Interviewer: How does the starting design, an antibody Fv, sit on its target, a bacterial CsbD-like domain-containing protein?

Target sequence: MNWDQVKGKWKEMKGSAQQTWGEITDDDWDQMDGRREELAGKIQQRYGREKQEAEREIDQWLARQ

Starting design: VH: QITLKESGPTLVKPTQTLTLTCTVSGFSLTEYGVHWIRQPPGKALEWLGVIFKRGHTIYNAAFMSRLTITKDNSKNQVVLTMNNMDPVDTATYYCARSRVEQQYLDYWGQGTLVTVSS VL: DIQMTQSPSSLSASVGDRVTITCKASWDILKYVAWYQQKPGKAPKLLIYDASTLHTGVPDRFSGSGYGTDFTFTISSLQPEDIATYFCQQSFSSISTFGQGTKLEIK

Predicted structure:
Amino acid sequence: MNWDQVKGKWKEMKGSAQQTWGEITDDDWDQMDGRREELAGKIQQRYGREKQEAEREIDQWLARQ
Amino acid sequence: QITLKESGPTLVKPTQTLTLTCTVSGFSLTEYGVHWIRQPPGKALEWLGVIFKRGHTIYNAAFMSRLTITKDNSKNQVVLTMNNMDPVDTATYYCARSRVEQQYLDYWGQGTLVTVSS
Amino acid sequence: DIQMTQSPSSLSASVGDRVTITCKASWDILKYVAWYQQKPGKAPKLLIYDASTLHTGVPDRFSGSGYGTDFTFTISSLQPEDIATYFCQQSFSSISTFGQGTKLEIK
């Protein structure tokens, strides 16, 4: 799946994302409003990741969708 | 000193509901997640689910229809409830904590053996 | 779910030997693997997280490596107290999975 597809069904993707990043809350997900950079930022904040690590995690999550 | 201790019944009859309590000390449930893992005798570890510091839960899909994890932060307790027990559910049940923002398990309880039989 | 396949299932070695255990993830999990030691009748203990970082108090004869799907756990010089079952765990996903374990015995 690519990001345009995720953005187009943002609300439906919450459960899948939370299976990977369970520390991301419902409110966190809603506030991101389909923006990839917000997800990367929240992964960095919640998980103490560097930006490149967060981006690689998102890539692996997308590839599995 | 960080400790986790599982408590509850050691013998349960088929179809009954299992309730186990994990009592924690040396850390706050507002800062760490707690997981439940089981191990049938002589077999591999099986992850059941987690309750995160903010109260969100995630369950193993194989168990999610009959599994509930709740907590009381002020009592330092995490509770596992598993409905409709079967003899195949006989196992040692562990609680363990996840480090802040990570998903590996740095401290484990000693475990409690739960036997499911008539 | 991300499956973790451990090999070998059991292993016999002598004191002083170098021991190697591998774990293969069914999906790319980056560095997010942990290794645990479990002695008979005891709970597992964390040894290594993030593929290669030793947990506090773990002797440096234990090490780990790998990235992506292929991970290795090594004991550089086996000691008698290292007799245990060893498990890998993927810690990439909040839905966690364990390898089936490797029993390590002394010859």

Designer: Its light chain (LC) lies against the helices around target Q19 and E57, while its heavy chain (HC) covers target loop residues G22 and E23 and reaches R46 and Y47. Numbering is sequential along each chain. Both the complexes and the binding outcomes drawn from them are computed predictions, not measurements.

Interviewer: What comes of the first step, HC I58L with HC E101K?

Designer: The predicted effect is positive, and the pair enters the running best. HC L58, like the isoleucine, only grazes target Q18, Q19 and G22. In CDR-H3, HC E101 rests against target R46 and Y47, whereas the lysine makes a backbone hydrogen bond to target R49. That bond may help, but neither mutation is tested alone.

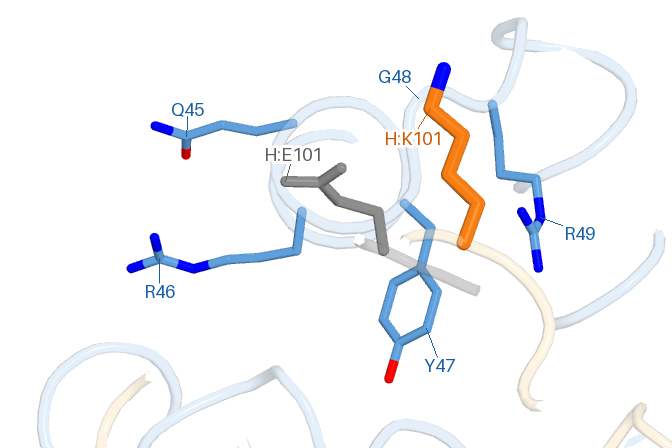
HC E101K near target R46, Y47 and R49, with the old side chain gray, the new one orange and target residues blue. Dashes in these pictures mark polar contacts in a single prediction; a bond that most other predictions lack is treated as absent in the text.

Interviewer: What about LC L30Y with LC I95L?

Designer: That variant is inferior by the score and is dropped. The binder shifts: LC residue 30 moves from target R56, E57 and Q60 to Q52, E53 and R56, and LC residue 95 trades its backbone bond with target Q19 for contact with R64. The bulkier tyrosine may be displacing it.

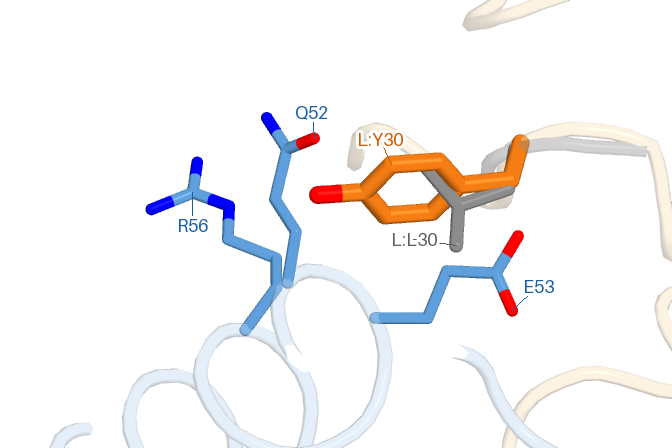
LC L30Y near target Q52, E53 and R56, with the old binder laid onto the new pose.

Interviewer: And HC F52N with HC H56Y, in CDR-H2?

Designer: Their predicted effect is negative, so neither stays. In the running best, HC F52 covers target G22 and E23, and HC H56 hydrogen-bonds to the G22 backbone. Glycine leaves room for a ring to lie close, which may suit phenylalanine. The variant cannot be placed reliably, so its contacts are unknown.

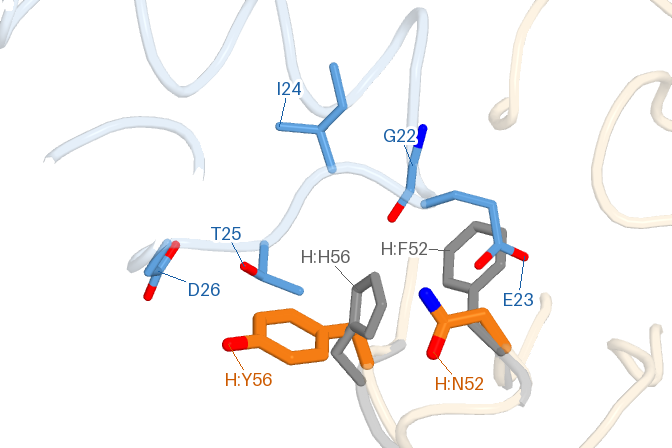
HC F52N and H56Y, laid onto the earlier pose, near target G22 to D26.

Interviewer: How do LC D28L and LC Y32E fare in CDR-L1?

Designer: They are far inferior by the score and are discarded. LC D28 touches target Q60, while LC Y32 both packs against and hydrogen-bonds to target R49 and E57. No dependable pose emerges, but glutamate would remove the ring and bring negative charge near target E57, a plausible cost.

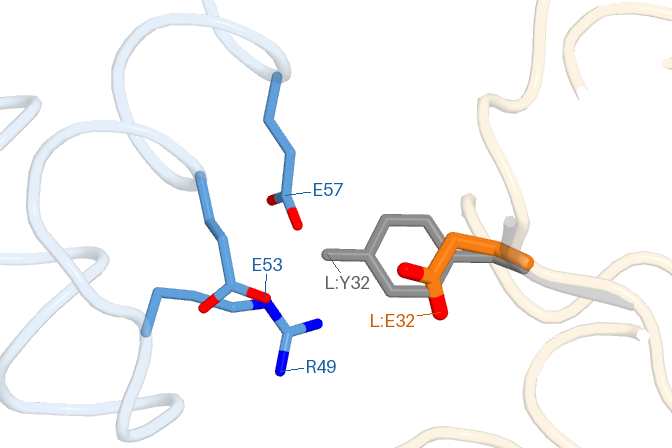
LC Y32E with target R49, E53 and E57.

Interviewer: What happens with HC R54E and LC K31Y?

Designer: The predicted effect is negative, and the running best holds. Two salt bridges lose their positive partner: HC R54 to target E23, and LC K31 to target E53. Either could matter, though the variant's placement is uncertain.

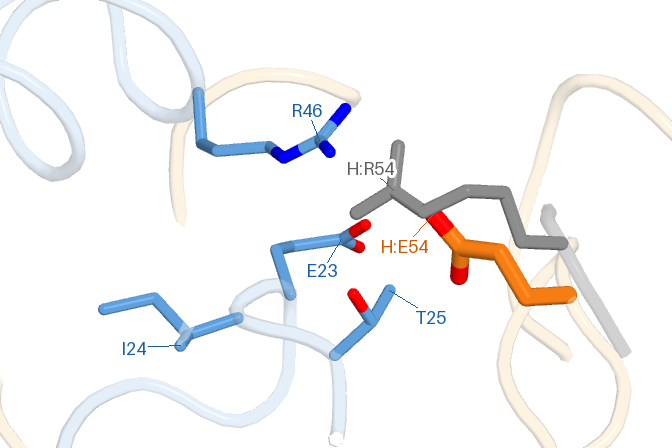
HC R54E beside target E23, I24, T25 and R46.

Interviewer: And HC S98Q with LC W27S?

Designer: This pair is superior by the score, and both carry forward. HC S98 has no stable contact, but the longer glutamine reaches target E23 with a hydrogen bond. LC S27 keeps the tryptophan's contact with target R64 and adds a hydrogen bond, and LC I2 also settles against that arginine. This step cannot divide the credit.

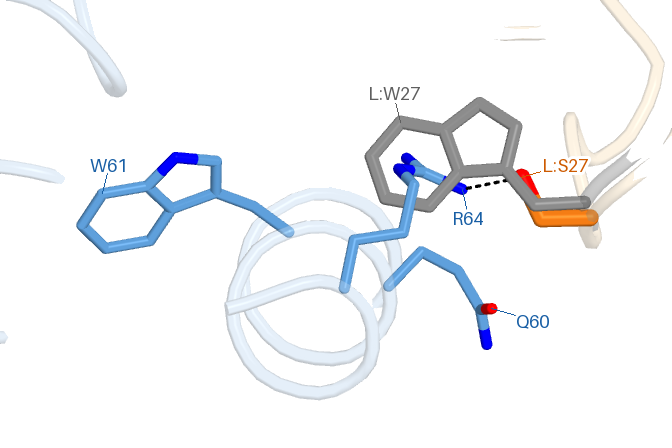
LC W27S near target Q60, W61 and R64.

Interviewer: What do LC L30V and LC S94G do?

Designer: The predicted effect is strongly negative, so both are rejected. The shorter valine keeps target R56 but loses E57 and Q60. In CDR-L3, glycine retains the backbone-to-backbone bonds with target Q19 and T20, but lacks the hydroxyl that binds the backbone of target T20 and G22. Both losses probably contribute.

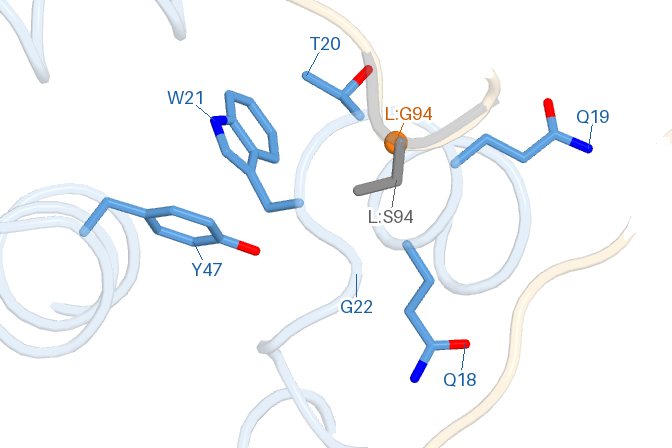
LC S94G with target Q18 to G22 and Y47.

Interviewer: How about LC S27M with LC F92S?

Designer: By the score it is inferior, and it is set aside. Methionine still touches target R64, without the hydrogen bond. LC S92 bonds to that arginine instead, but gives up the phenylalanine's packing across target T20, E57, Q60 and R64. A small polar group seems a poor substitute for that ring.

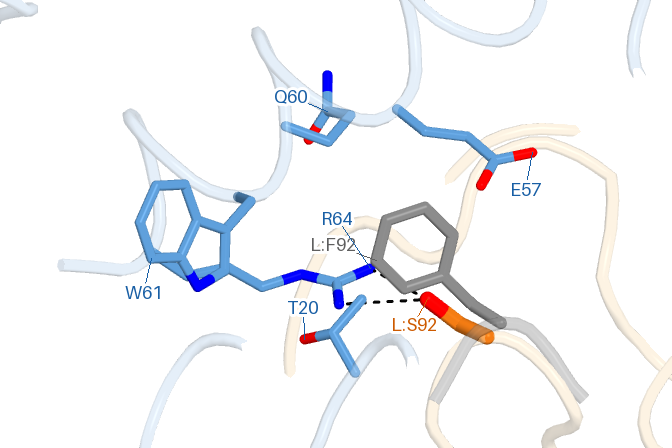
LC F92S among target T20, E57, Q60, W61 and R64.

Interviewer: What does HC R54E do alone?

Designer: Its predicted effect is strongly negative, so arginine stays. HC R54 forms a salt bridge with target E23 while sitting near the like-charged target R46. Glutamate reverses this, pairing with R46 and facing the negative charge of E23. I infer that matching target E23 matters more.

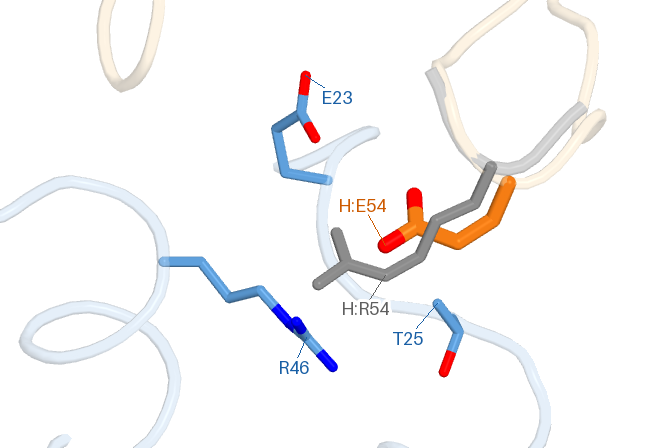
HC R54E with target E23, T25 and R46.

Interviewer: And HC Q103R together with LC S93L?

Designer: The result is far inferior by the score, and neither is kept. HC Q103 hydrogen-bonds to the target T20 backbone and lies against target Y47, while LC S93 bonds to the target Q19 backbone. Arginine may be too large or repelled by target R49, but there is no trustworthy pose to confirm that.

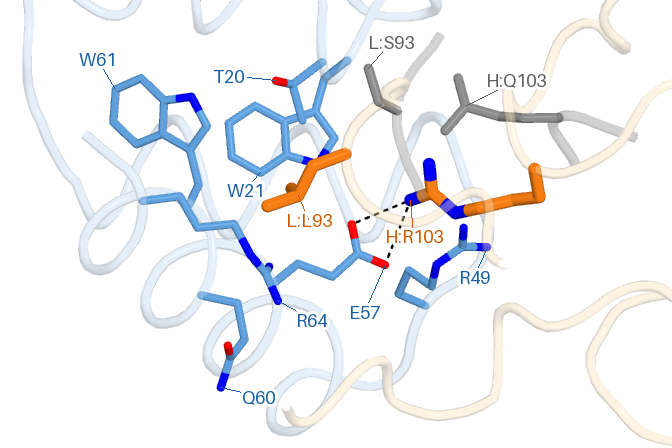
LC S93L and HC Q103R near target T20, W21, R49 and E57.

Interviewer: What about LC S93M by itself?

Designer: The predicted effect is positive, and it joins the running best. Serine's hydrogen bond to the target Q19 backbone gives way to packing against target Q19 and T20. A flexible, nonpolar side chain apparently gains more than that bond provides. The previous step's loss may therefore reflect HC R103 or leucine's branched shape.

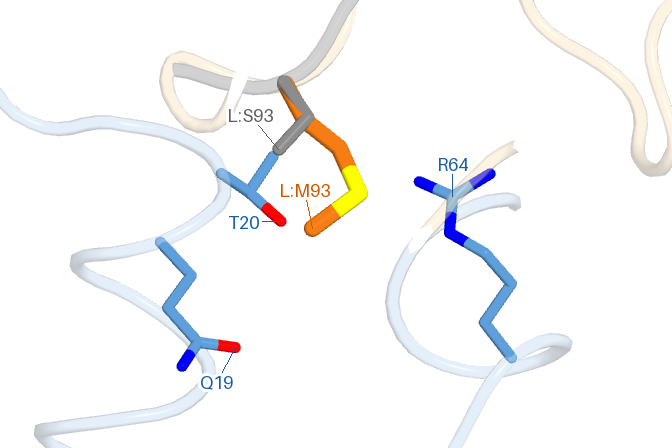
LC S93M beside target Q19, T20 and R64.

Interviewer: What if LC S27W restores the tryptophan?

Designer: The predicted effect is about neutral, so serine remains. Tryptophan loses the hydrogen bond to target R64 but lies against both A63 and R64, seemingly an even trade. This hints that HC S98Q contributes to the earlier paired gain, although the background now differs.

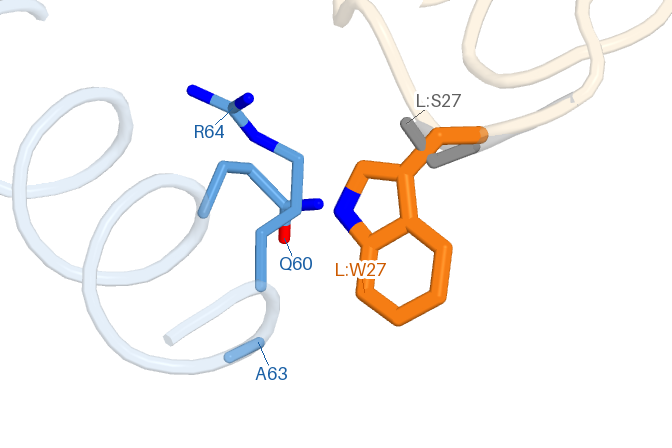
LC S27W near target Q60, A63 and R64.

Interviewer: And LC S27Q with LC M93S?

Designer: That combination is inferior by the score and is dropped. Glutamine makes the same kinds of contact with target R64 as serine, though LC I2 loses touch with it. LC S93 regains its bond to target Q19 but surrenders methionine's packing. That reversal is the likelier cause, given the result for LC S93M alone.

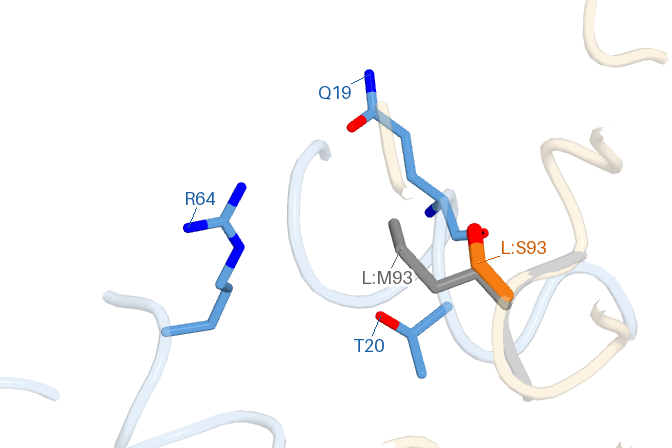
LC M93S with target Q19, T20 and R64.

Interviewer: How does LC K31H fare?

Designer: It has a strongly negative predicted effect, so lysine stays. Histidine, shorter and mostly uncharged, touches and hydrogen-bonds to target E53 but forms no salt bridge. The binder also shifts, and HC R54 loses its bridge to target E23. The lysine's charge and reach may help position the whole Fv.

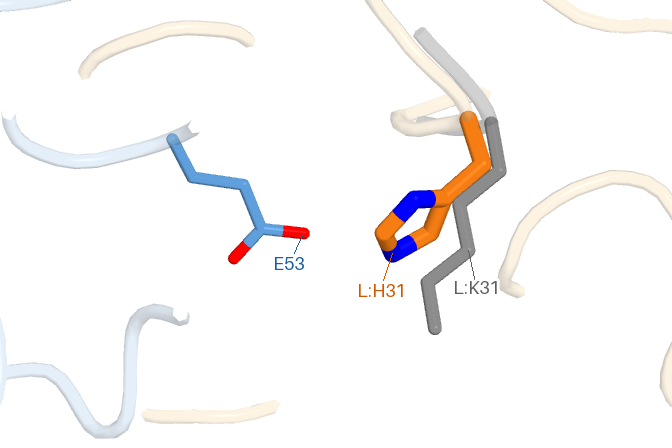
LC K31H beside target E53, with the old binder laid onto the new pose.

Interviewer: What of HC G33T with LC F92Y?

Designer: They are roughly level by the score, and the running best is unchanged. In CDR-H1, threonine adds a hydrogen bond to target E23 where glycine has no lasting contact. Tyrosine keeps the packing against target T20 and E57, loses Q60, and bonds to the backbone of target E57 and W61. The contacts do not explain why the added bonds bring no gain.

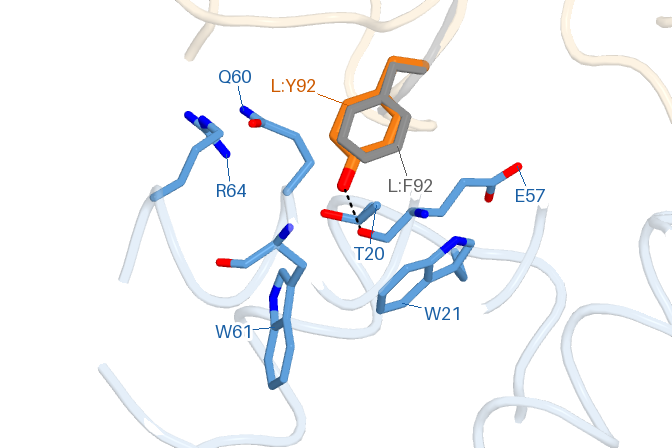
LC F92Y among target T20, E57, Q60 and W61.

Interviewer: And HC H56Y with HC K101D?

Designer: The predicted effect is strongly negative, and both are rejected. HC H56 bonds to the target G22 backbone and touches E23, while HC K101 lies against target Y47 with a backbone bond to R49. The variant's pose is unresolved. Tyrosine may crowd the target loop, and aspartate may be too short for that packing, but neither is isolated.

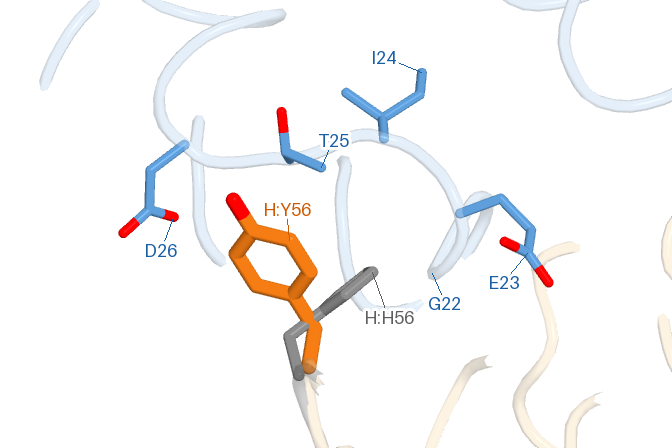
HC H56Y, laid onto the earlier pose, near target G22 to D26.

Interviewer: Which design ranks highest overall?

Designer: The one carrying HC I58L, S98Q and E101K with LC W27S and S93M. It is far superior to the start by the score. Its interface is predicted with moderate confidence, and the HC Q98 bond is not among its steady contacts.

Final design: VH: QITLKESGPTLVKPTQTLTLTCTVSGFSLTEYGVHWIRQPPGKALEWLGVIFKRGHTLYNAAFMSRLTITKDNSKNQVVLTMNNMDPVDTATYYCARQRVKQQYLDYWGQGTLVTVSS VL: DIQMTQSPSSLSASVGDRVTITCKASSDILKYVAWYQQKPGKAPKLLIYDASTLHTGVPDRFSGSGYGTDFTFTISSLQPEDIATYFCQQSFMSISTFGQGTKLEIK

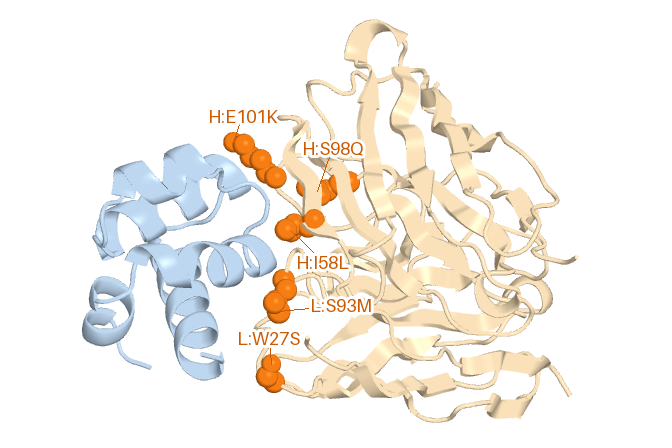
The whole final complex, with the target pale blue, the binder pale orange and side chains that differ from the start as orange spheres.

Interviewer: So what does this target want from a binder?

Designer: The predictions favor long, positive side chains at HC 54 and LC 31, facing target E23 and E53, and methionine at LC 93 against target Q19 and T20. Single mutations support all three.

Less directly, paired mutations favor keeping aromatic rings at HC 52, LC 32 and LC 92, leucine at LC 30 along the target helix, and lysine at HC 101 beside target Y47. They also support HC H56 and LC S94 for hydrogen bonds to the target backbone. LC 27 accepts serine or tryptophan about equally.

The changes to avoid are an acid facing target E23, losing the positive charge opposite target E53, and probably trimming the side chains at LC 30, 92 and 94. An extra hydrogen bond does not by itself promise better predicted binding.